The target is a DUF2795 domain-containing protein from Micrococcales, possibly a single domain of it: MSTVHGAGGADPEATLAADLAGLRVALAEHPFPTRQDDLIAACIGRGVPARLCCRLSRLTRTREYASMAEVCADIVRVEEEAHALDG

The starting binder is a 93-residue minibinder: GEELEEASAALERFMSTLDKAAELALEVAKEQLKEAKGKKRERRRIKRNMKRVLRKLFRKAVKKFASSGSILAFLLSPKEREKIFRSMIKDFD

Modelled complex:
Amino acid sequence: MSTVHGAGGADPEATLAADLAGLRVALAEHPFPTRQDDLIAACIGRGVPARLCCRLSRLTRTREYASMAEVCADIVRVEEEAHALDG
Amino acid sequence: GEELEEASAALERFMSTLDKAAELALEVAKEQLKEAKGKKRERRRIKRNMKRVLRKLFRKAVKKFASSGSILAFLLSPKEREKIFRSMIKDFD
Repeated sequence: MSTVHGAGGADPEATLAADLAGLRVALAEHPFPTRQDDLIAACIGRGVPARLCCRLSRLTRTREYASMAEVCADIVRVEEEAHALDG
Repeated sequence: GEELEEASAALERFMSTLDKAAELALEVAKEQLKEAKGKKRERRRIKRNMKRVLRKLFRKAVKKFASSGSILAFLLSPKEREKIFRSMIKDFD
């Protein structure tokens, strides 16, 4: 896979993968179960880029997440729903 | 003295951390507000939710600062803590 891309737009799949990796690092020691507001607070406290915090802000406020895998899956679901609406 | 200088530096770092958190939270809220143009109730909810997030973050930061052994953390009254928090959220109306 080439790492050189022309002046084309950002690759949304690569951006999502990078954002999830960043969130996994930021939340590596975060206790579970957890909810959206605690996730956002942890990430703001670590000073992660606003884009990552915004991905958390689109999650369901009342859902309890048992693991980081559940958080990441829900972020992917929200992204897929956003793309379907753009279609 | 030197003890006072160390305590002052620790307080400045604590306050700087809170200021940076408030700036990031405002940036996040602004992004959410772009999607809620013309939706007055939803915009108010976004601001209220971020204030709640900041209060949780503030409480954790005070607890961490207190557990670090800084003498100034032992002297922070509930009144002083609330004053700091209100300054932290001032831009959220």

The site is mostly helical. Target Ile40, Ala41, Ile44, Gly45, Gly47, Ala50, Cys53 and Cys54 form a largely nonpolar patch, with Asp37 and Asp38 on one side and Ser57, Arg58 and Arg61 nearby. The binder meets it with its first two helices. All structures and binding outcomes here are computed, not measured. Each design is compared with the working design, the best so far, which at first is the starting binder.

Does R52W undermine what the working design already does well against the target?

Prediction: Yes, it undermines it. Binder Arg52, on helix 2, forms a salt bridge with target Asp37, though it also lies near the like-charged target Arg61. Tryptophan only grazes Asp37. Losing the bridge apparently costs more than relieving the repulsion gains.

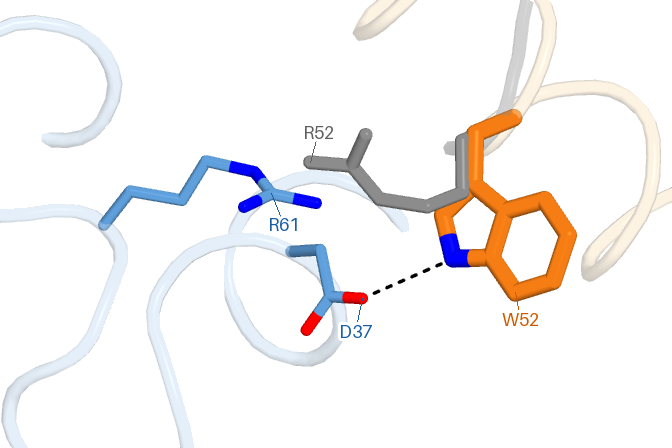
R52W beside target Asp37 and Arg61, with the old side chain gray, the new one orange and target residues blue. Throughout, dashed lines are the polar contacts of just the one model drawn; only those that persist from model to model count as bonds in the text.

Is L57A likely to strengthen binding?

Prediction: No, it probably weakens it greatly. Binder Leu57, on helix 2, rests against target Ala41, Ile44 and Gly45, while alanine reaches only Ala41. Binder Leu24 picks up target Cys53, but in these surroundings the shorter side chain seems to leave too much nonpolar surface uncovered.

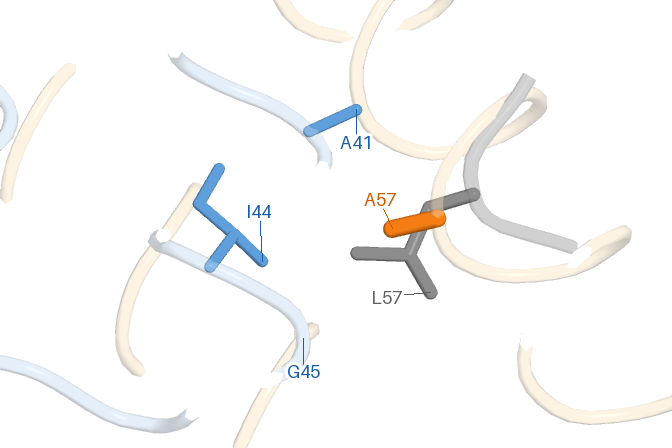
L57A with target Ala41, Ile44 and Gly45.

Up, down or flat: how does A21M affect binding?

Prediction: Flat. Binder Ala21, on helix 1, hardly reaches target Ile44, and the longer methionine settles against it. Meanwhile binder Arg52 loses its salt bridge to target Asp37, so gain and loss may cancel. The substitution is not kept.

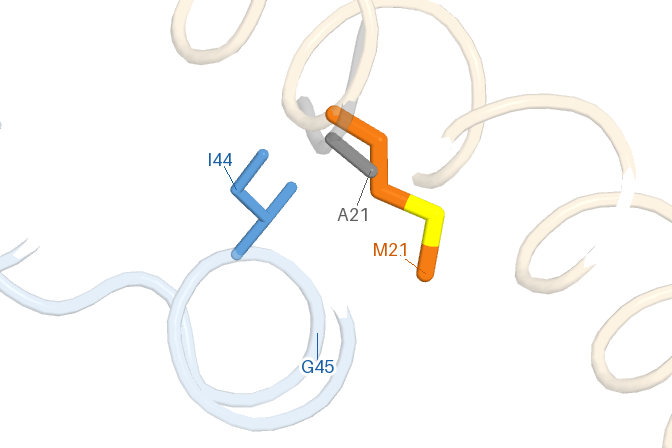
A21M with target Ile44 and Gly45.

Do L24V, Q32E and E35F together undermine the working design?

Prediction: Yes, severely. All lie on helix 1. Binder Leu24 spans target Ile44, Gly47 and Ala50, but valine holds only Ile44. Binder Glu32 adds a hydrogen bond to target Ser57 and a salt bridge to target Arg58, while Phe35 gives up the bridge Glu35 made there and finds no lasting partner. Binder Met50 gains target Ile40. Thinner packing at 24 is a plausible cause, but it is not isolated.

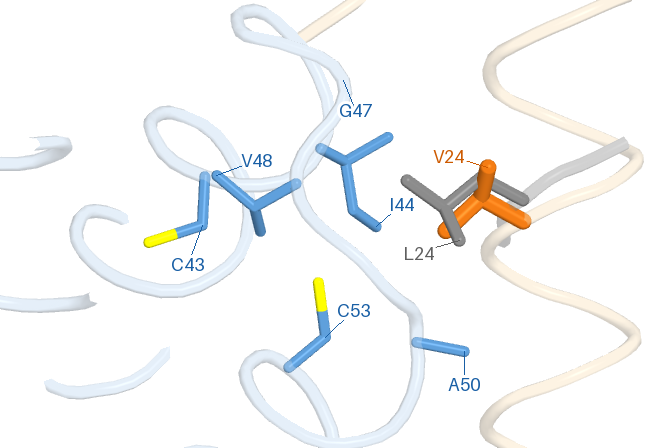
L24V with target Ile44, Gly47, Ala50 and their neighbors.

Is K60L likely to strengthen binding?

Prediction: No, it probably weakens it. Neither lysine nor leucine at this helix 2 position keeps a steady hold on the target, so direct contacts do not explain the drop. The positive charge may help at a distance, near the target's aspartates.

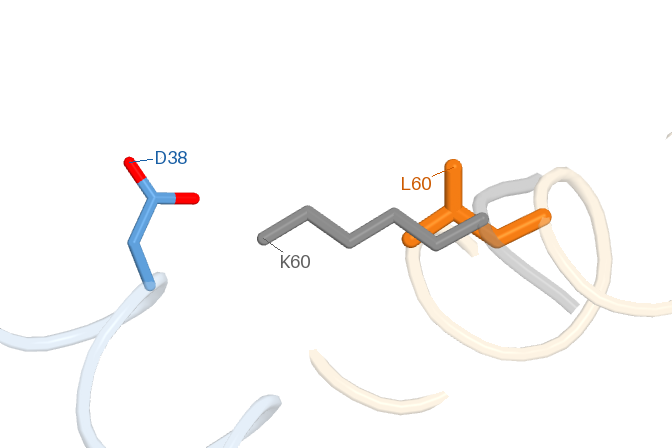
K60L with target Asp38.

Up, down or flat: how does combining V28Y, R52W and K56R affect binding?

Prediction: Sharply down, and the binder can no longer be placed reliably on the target. In the working design, Val28 on helix 1 fits against target Ala50, Cys53 and Cys54, and Lys56 on helix 2 pairs with target Asp37 and Asp38. Arginine retains the charge at 56, but tyrosine may crowd the snug spot at 28, and R52W is unfavorable even alone.

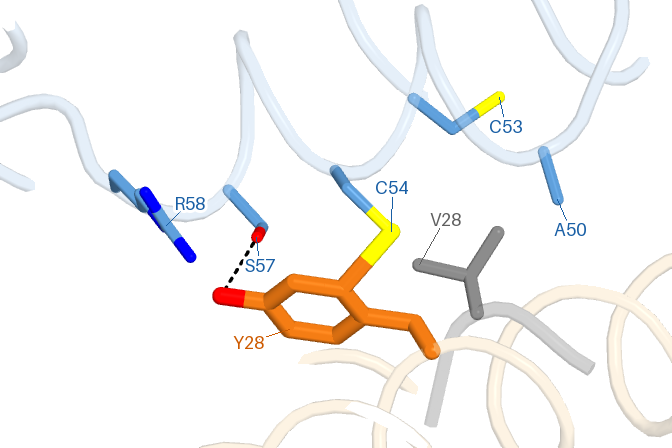
V28Y with target Ala50, Cys53, Cys54, Ser57 and Arg58.

Do L24I, K56H and L57F together undermine the working design?

Prediction: Yes, they do. Binder Ile24 lets go of target Ala50, and binder Phe57 loses target Ile44. Binder His56 trades lysine's salt bridges for packing and a hydrogen bond to target Asp38. Elsewhere, binder Lys60 now pairs with Asp38 and binder Arg52 leans on target Arg61, while binder Gln32 leaves target Ser57. With so much shifting, no single substitution can be blamed.

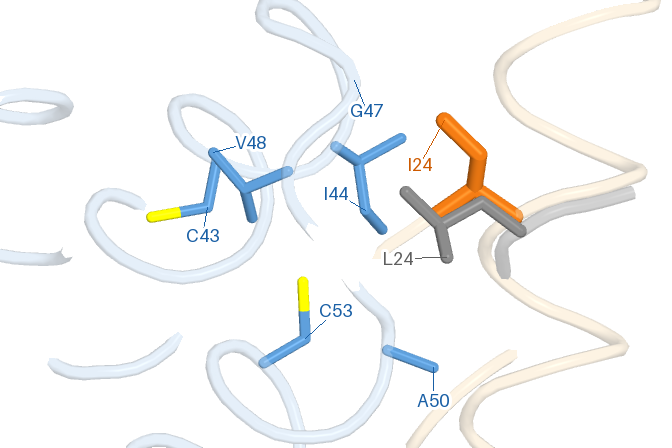
L24I with target Ile44, Gly47, Ala50 and surrounding residues.

Is E31Y likely to strengthen binding?

Prediction: No, it probably weakens it. Binder Glu31, on helix 1, lies against target Cys54, and tyrosine does the same. The ring brings no new partner, and the contacts leave the decline unexplained.

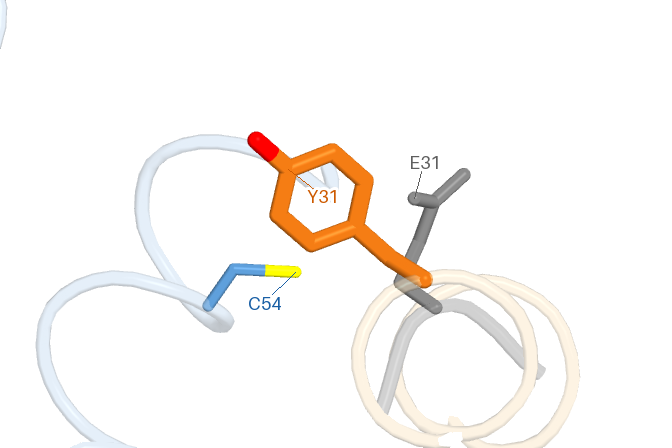
E31Y with target Cys54.

Up, down or flat: how does L24I alone affect binding?

Prediction: Far down. Isoleucine keeps leucine's contacts with target Ile44, Gly47 and Ala50 and even adds Cys53, so lost contacts are not the reason. Its branch next to the backbone may fit this version of the interface less comfortably.

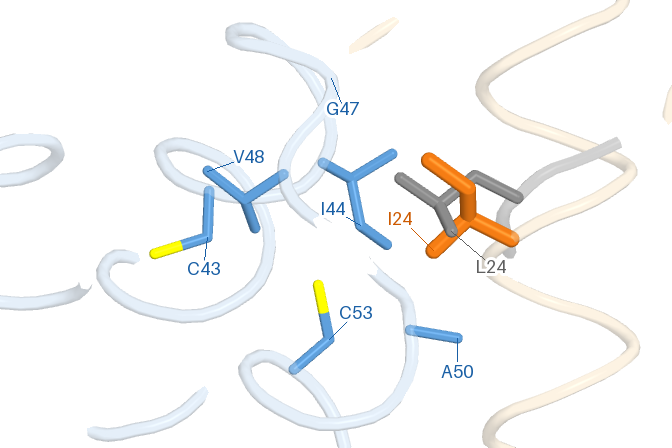
L24I among target Cys43, Ile44, Gly47, Val48, Ala50 and Cys53.

Does V53W undermine what the working design does well?

Prediction: Yes, badly. Binder Val53, on helix 2, nestles against target Asp37, Ile40 and Ala41. Tryptophan hydrogen-bonds to Asp37 and reaches target Ile44 and Ser57, but leaves Ala41. Binder Leu57 also loses Ala41, and binder Lys56 loses its bridge to Asp37, although binder Arg52 gains packing on Asp37 and Arg61. The large ring seems to unseat its neighbors.

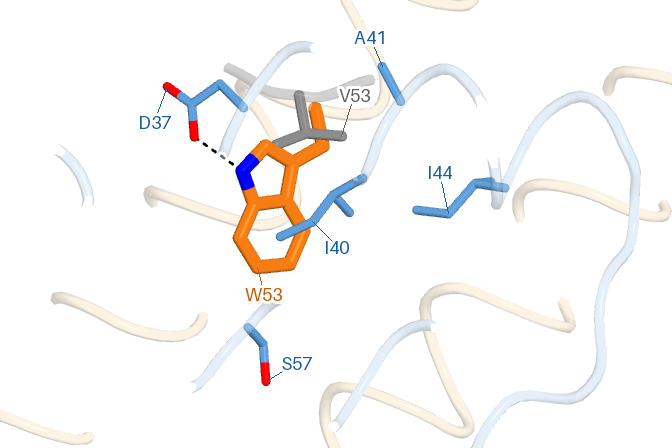
V53W with target Asp37, Ile40, Ala41, Ile44 and Ser57.

Is L24Y likely to strengthen binding?

Prediction: No, it probably weakens it greatly, and no dependable bound arrangement emerges. Leucine lies close over target Ile44, Gly47 and Ala50, where a long, rigid ring with a polar tip may not fit.

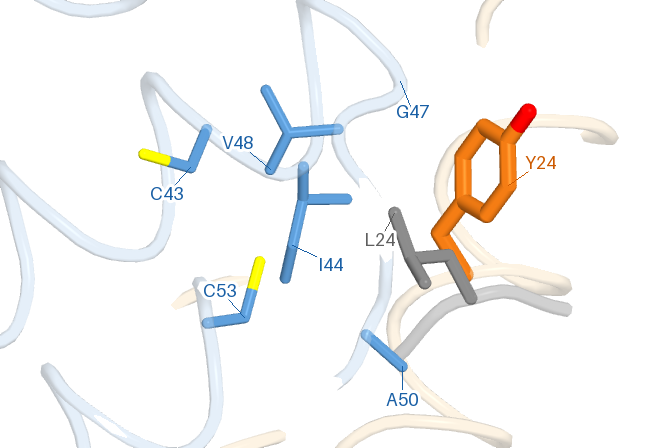
L24Y with target Ile44, Gly47, Ala50 and nearby residues.

Up, down or flat: how does L72A affect binding?

Prediction: Up. Binder position 72, on helix 3, has no steady contact with the target as either leucine or alanine. The interface contacts therefore offer no explanation, though an effect on how the binder's own helices sit is possible. L72A joins the working design.

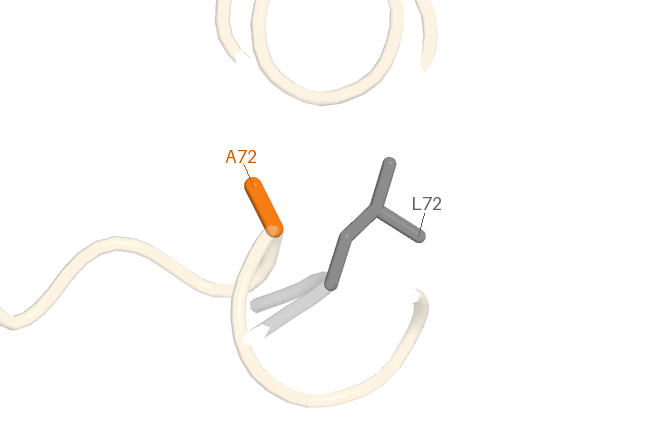
L72A, with no target residue close enough to be drawn.

Do A25G, E35Y and V53I together undermine the working design?

Prediction: Yes, they do. On helix 1, glycine at 25 skims target Ile44 just as alanine does, and Tyr35 forfeits the salt bridge to target Arg58. Binder Ile53 keeps valine's partners, while binder Arg45 comes away from target Arg61. The lost bridge and glycine's tendency to loosen a helix are both possible causes.

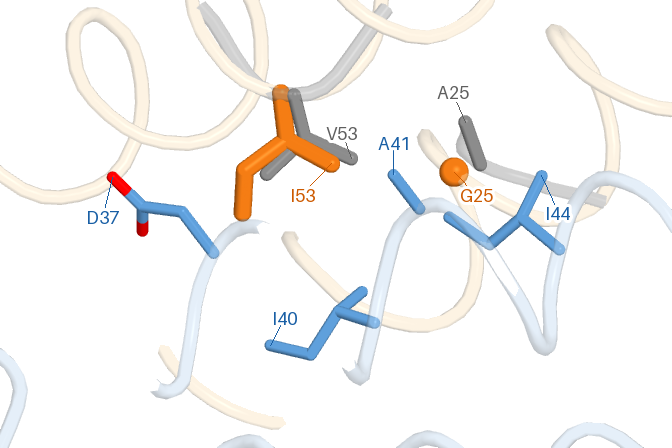
V53I and A25G with target Asp37, Ile40, Ala41 and Ile44.

Are A21M, E31F and L57A together likely to strengthen binding?

Prediction: Yes, likely. Binder Met21 covers target Ile44 and Gly45, while binder Ala57 keeps target Ala41 and Ile44 but gives up Gly45. Binder Phe31 retains target Cys54 and extends to target Arg58. Tested singly on the starting binder, A21M is neutral and L57A very harmful, so methionine may be filling space that leucine vacates. E31F and the presence of Ala72 could matter too. All three substitutions are carried forward.

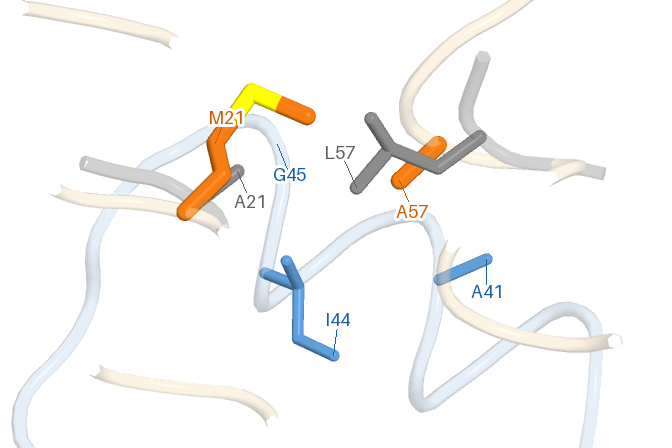
L57A and A21M with target Ala41, Ile44 and Gly45.

Up, down or flat: how does L24I affect binding in this working design?

Prediction: Flat. Binder Leu24 now touches target Ile44, Gly47, Ala50 and Cys53. Isoleucine drops Ile44, and binder Gln32 loses a hydrogen bond to the backbone of target Ser57. A substitution that is costly in the starting binder is tolerated here, perhaps because Met21 also covers Ile44. Leucine stays.

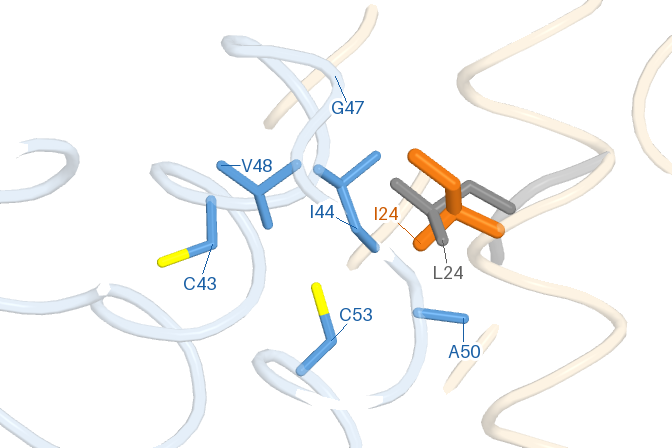
L24I with target Ile44, Gly47, Ala50, Cys53 and their neighbors.

Does N49Q undermine what the working design does well?

Prediction: No, it keeps pace. Binder Asn49, on helix 2, only brushes target Arg61. The longer glutamine rests on Arg61 and hydrogen-bonds to target Gln36 and Asp37. Such bonds may gain little over those the same groups make with water. Asparagine stays.

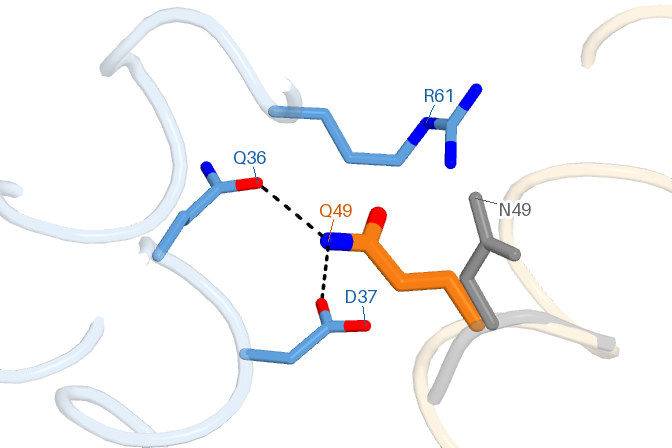
N49Q with target Gln36, Asp37 and Arg61.

Are M21Y, F31Y and A57L together likely to strengthen binding?

Prediction: No, they probably weaken it. Binder Tyr21 and Leu57 touch the same target residues as the side chains they replace, so their extra bulk finds no new partner and may crowd target Ile44. Binder Tyr31 holds target Cys54 but loses Arg58. Their separate effects are unknown.

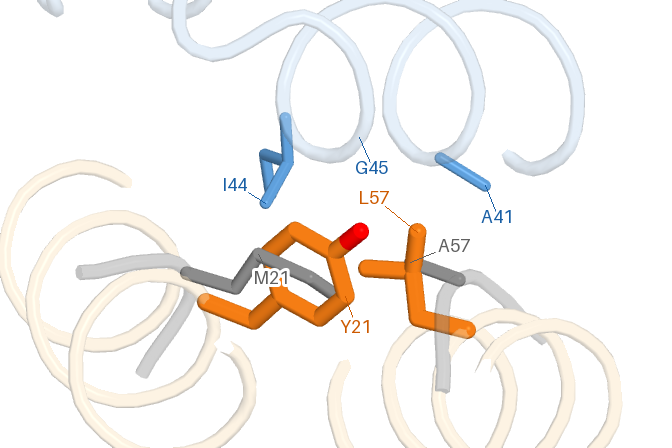
A57L and M21Y with target Ala41, Ile44 and Gly45.

Up, down or flat: how does combining L24D, F31S and Q32L affect binding?

Prediction: Down. Binder Asp24 puts a charge over the nonpolar patch and only skims target Val48 and Ala50. Binder Ser31 scarcely reaches target Cys54. Binder Leu32 still lies on target Ser57, but its side chain cannot hydrogen-bond to that backbone. Each change removes something from helix 1's grip, and any could contribute.

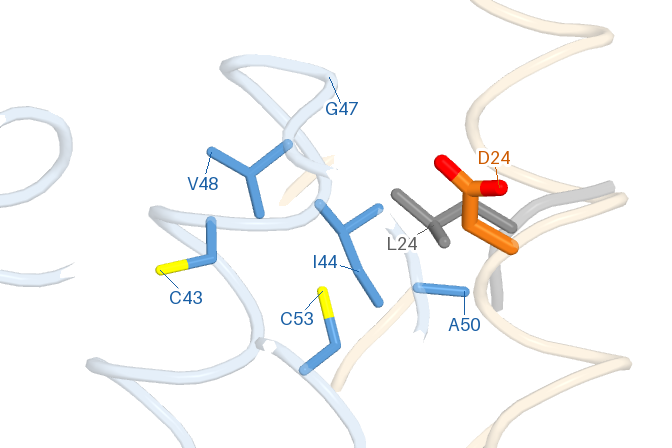
L24D with target Ile44, Gly47, Val48, Ala50 and adjacent residues.

Do M21L, L24V and A25R together undermine the working design?

Prediction: Yes, severely, and the position of the binder on the target becomes uncertain. All three sit on helix 1 around target Ile44. Leucine and valine shorten the side chains covering it, while arginine brings bulk and charge where alanine only just touches. Together they plausibly spoil the nonpolar fit.

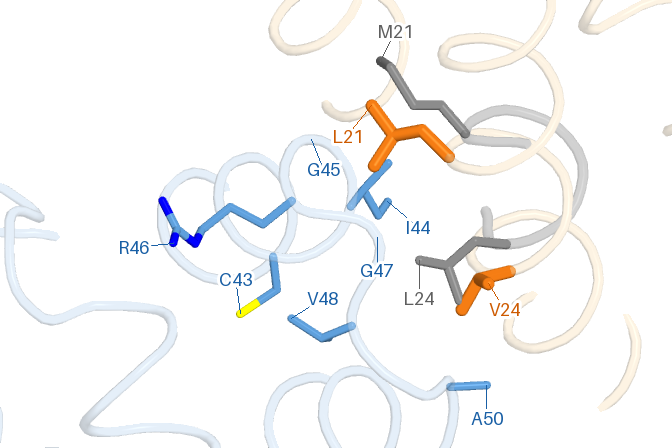
L24V and M21L, laid onto the working design's pose, with target Cys43 through Val48 and Ala50.

The best design overall carries A21M, E31F, L57A and L72A. It has a confidently modelled interface and is predicted to bind far better than the starting binder: GEELEEASAALERFMSTLDKMAELALEVAKFQLKEAKGKKRERRRIKRNMKRVLRKAFRKAVKKFASSGSIAAFLLSPKEREKIFRSMIKDFD

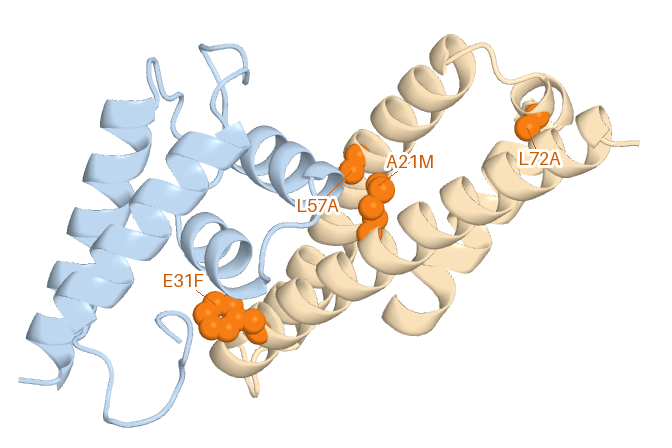
The final complex, with the target pale blue, the binder pale orange and side chains that differ from the start as orange spheres.

For this target, the predictions favor closely fitted nonpolar side chains over the patch around Ile44. On the binder, that means leucine at 24, valine at 28 and 53, and methionine at 21 with alanine at 57. That pair succeeds in the company of Phe31, which lies across target Cys54 and Arg58, and of Ala72, which helps from outside the interface.

Around the patch, the predictions favor complementary polar groups: binder Arg52 and Lys56 facing target Asp37 and Asp38, binder Glu35 facing target Arg58, and binder Gln32 at the backbone of target Ser57. They also prefer lysine to leucine at binder position 60.

They disfavor tyrosine at 24 or 31, tryptophan at 52 or 53, and alanine at 57 as a lone change to the starting binder. Tyrosine at 28, a short or charged residue at 24 and an aromatic ring at 35 also look risky, though only on the evidence of combined substitutions. Extra contacts do not guarantee stronger predicted binding, and a side chain's value can change with its neighbors.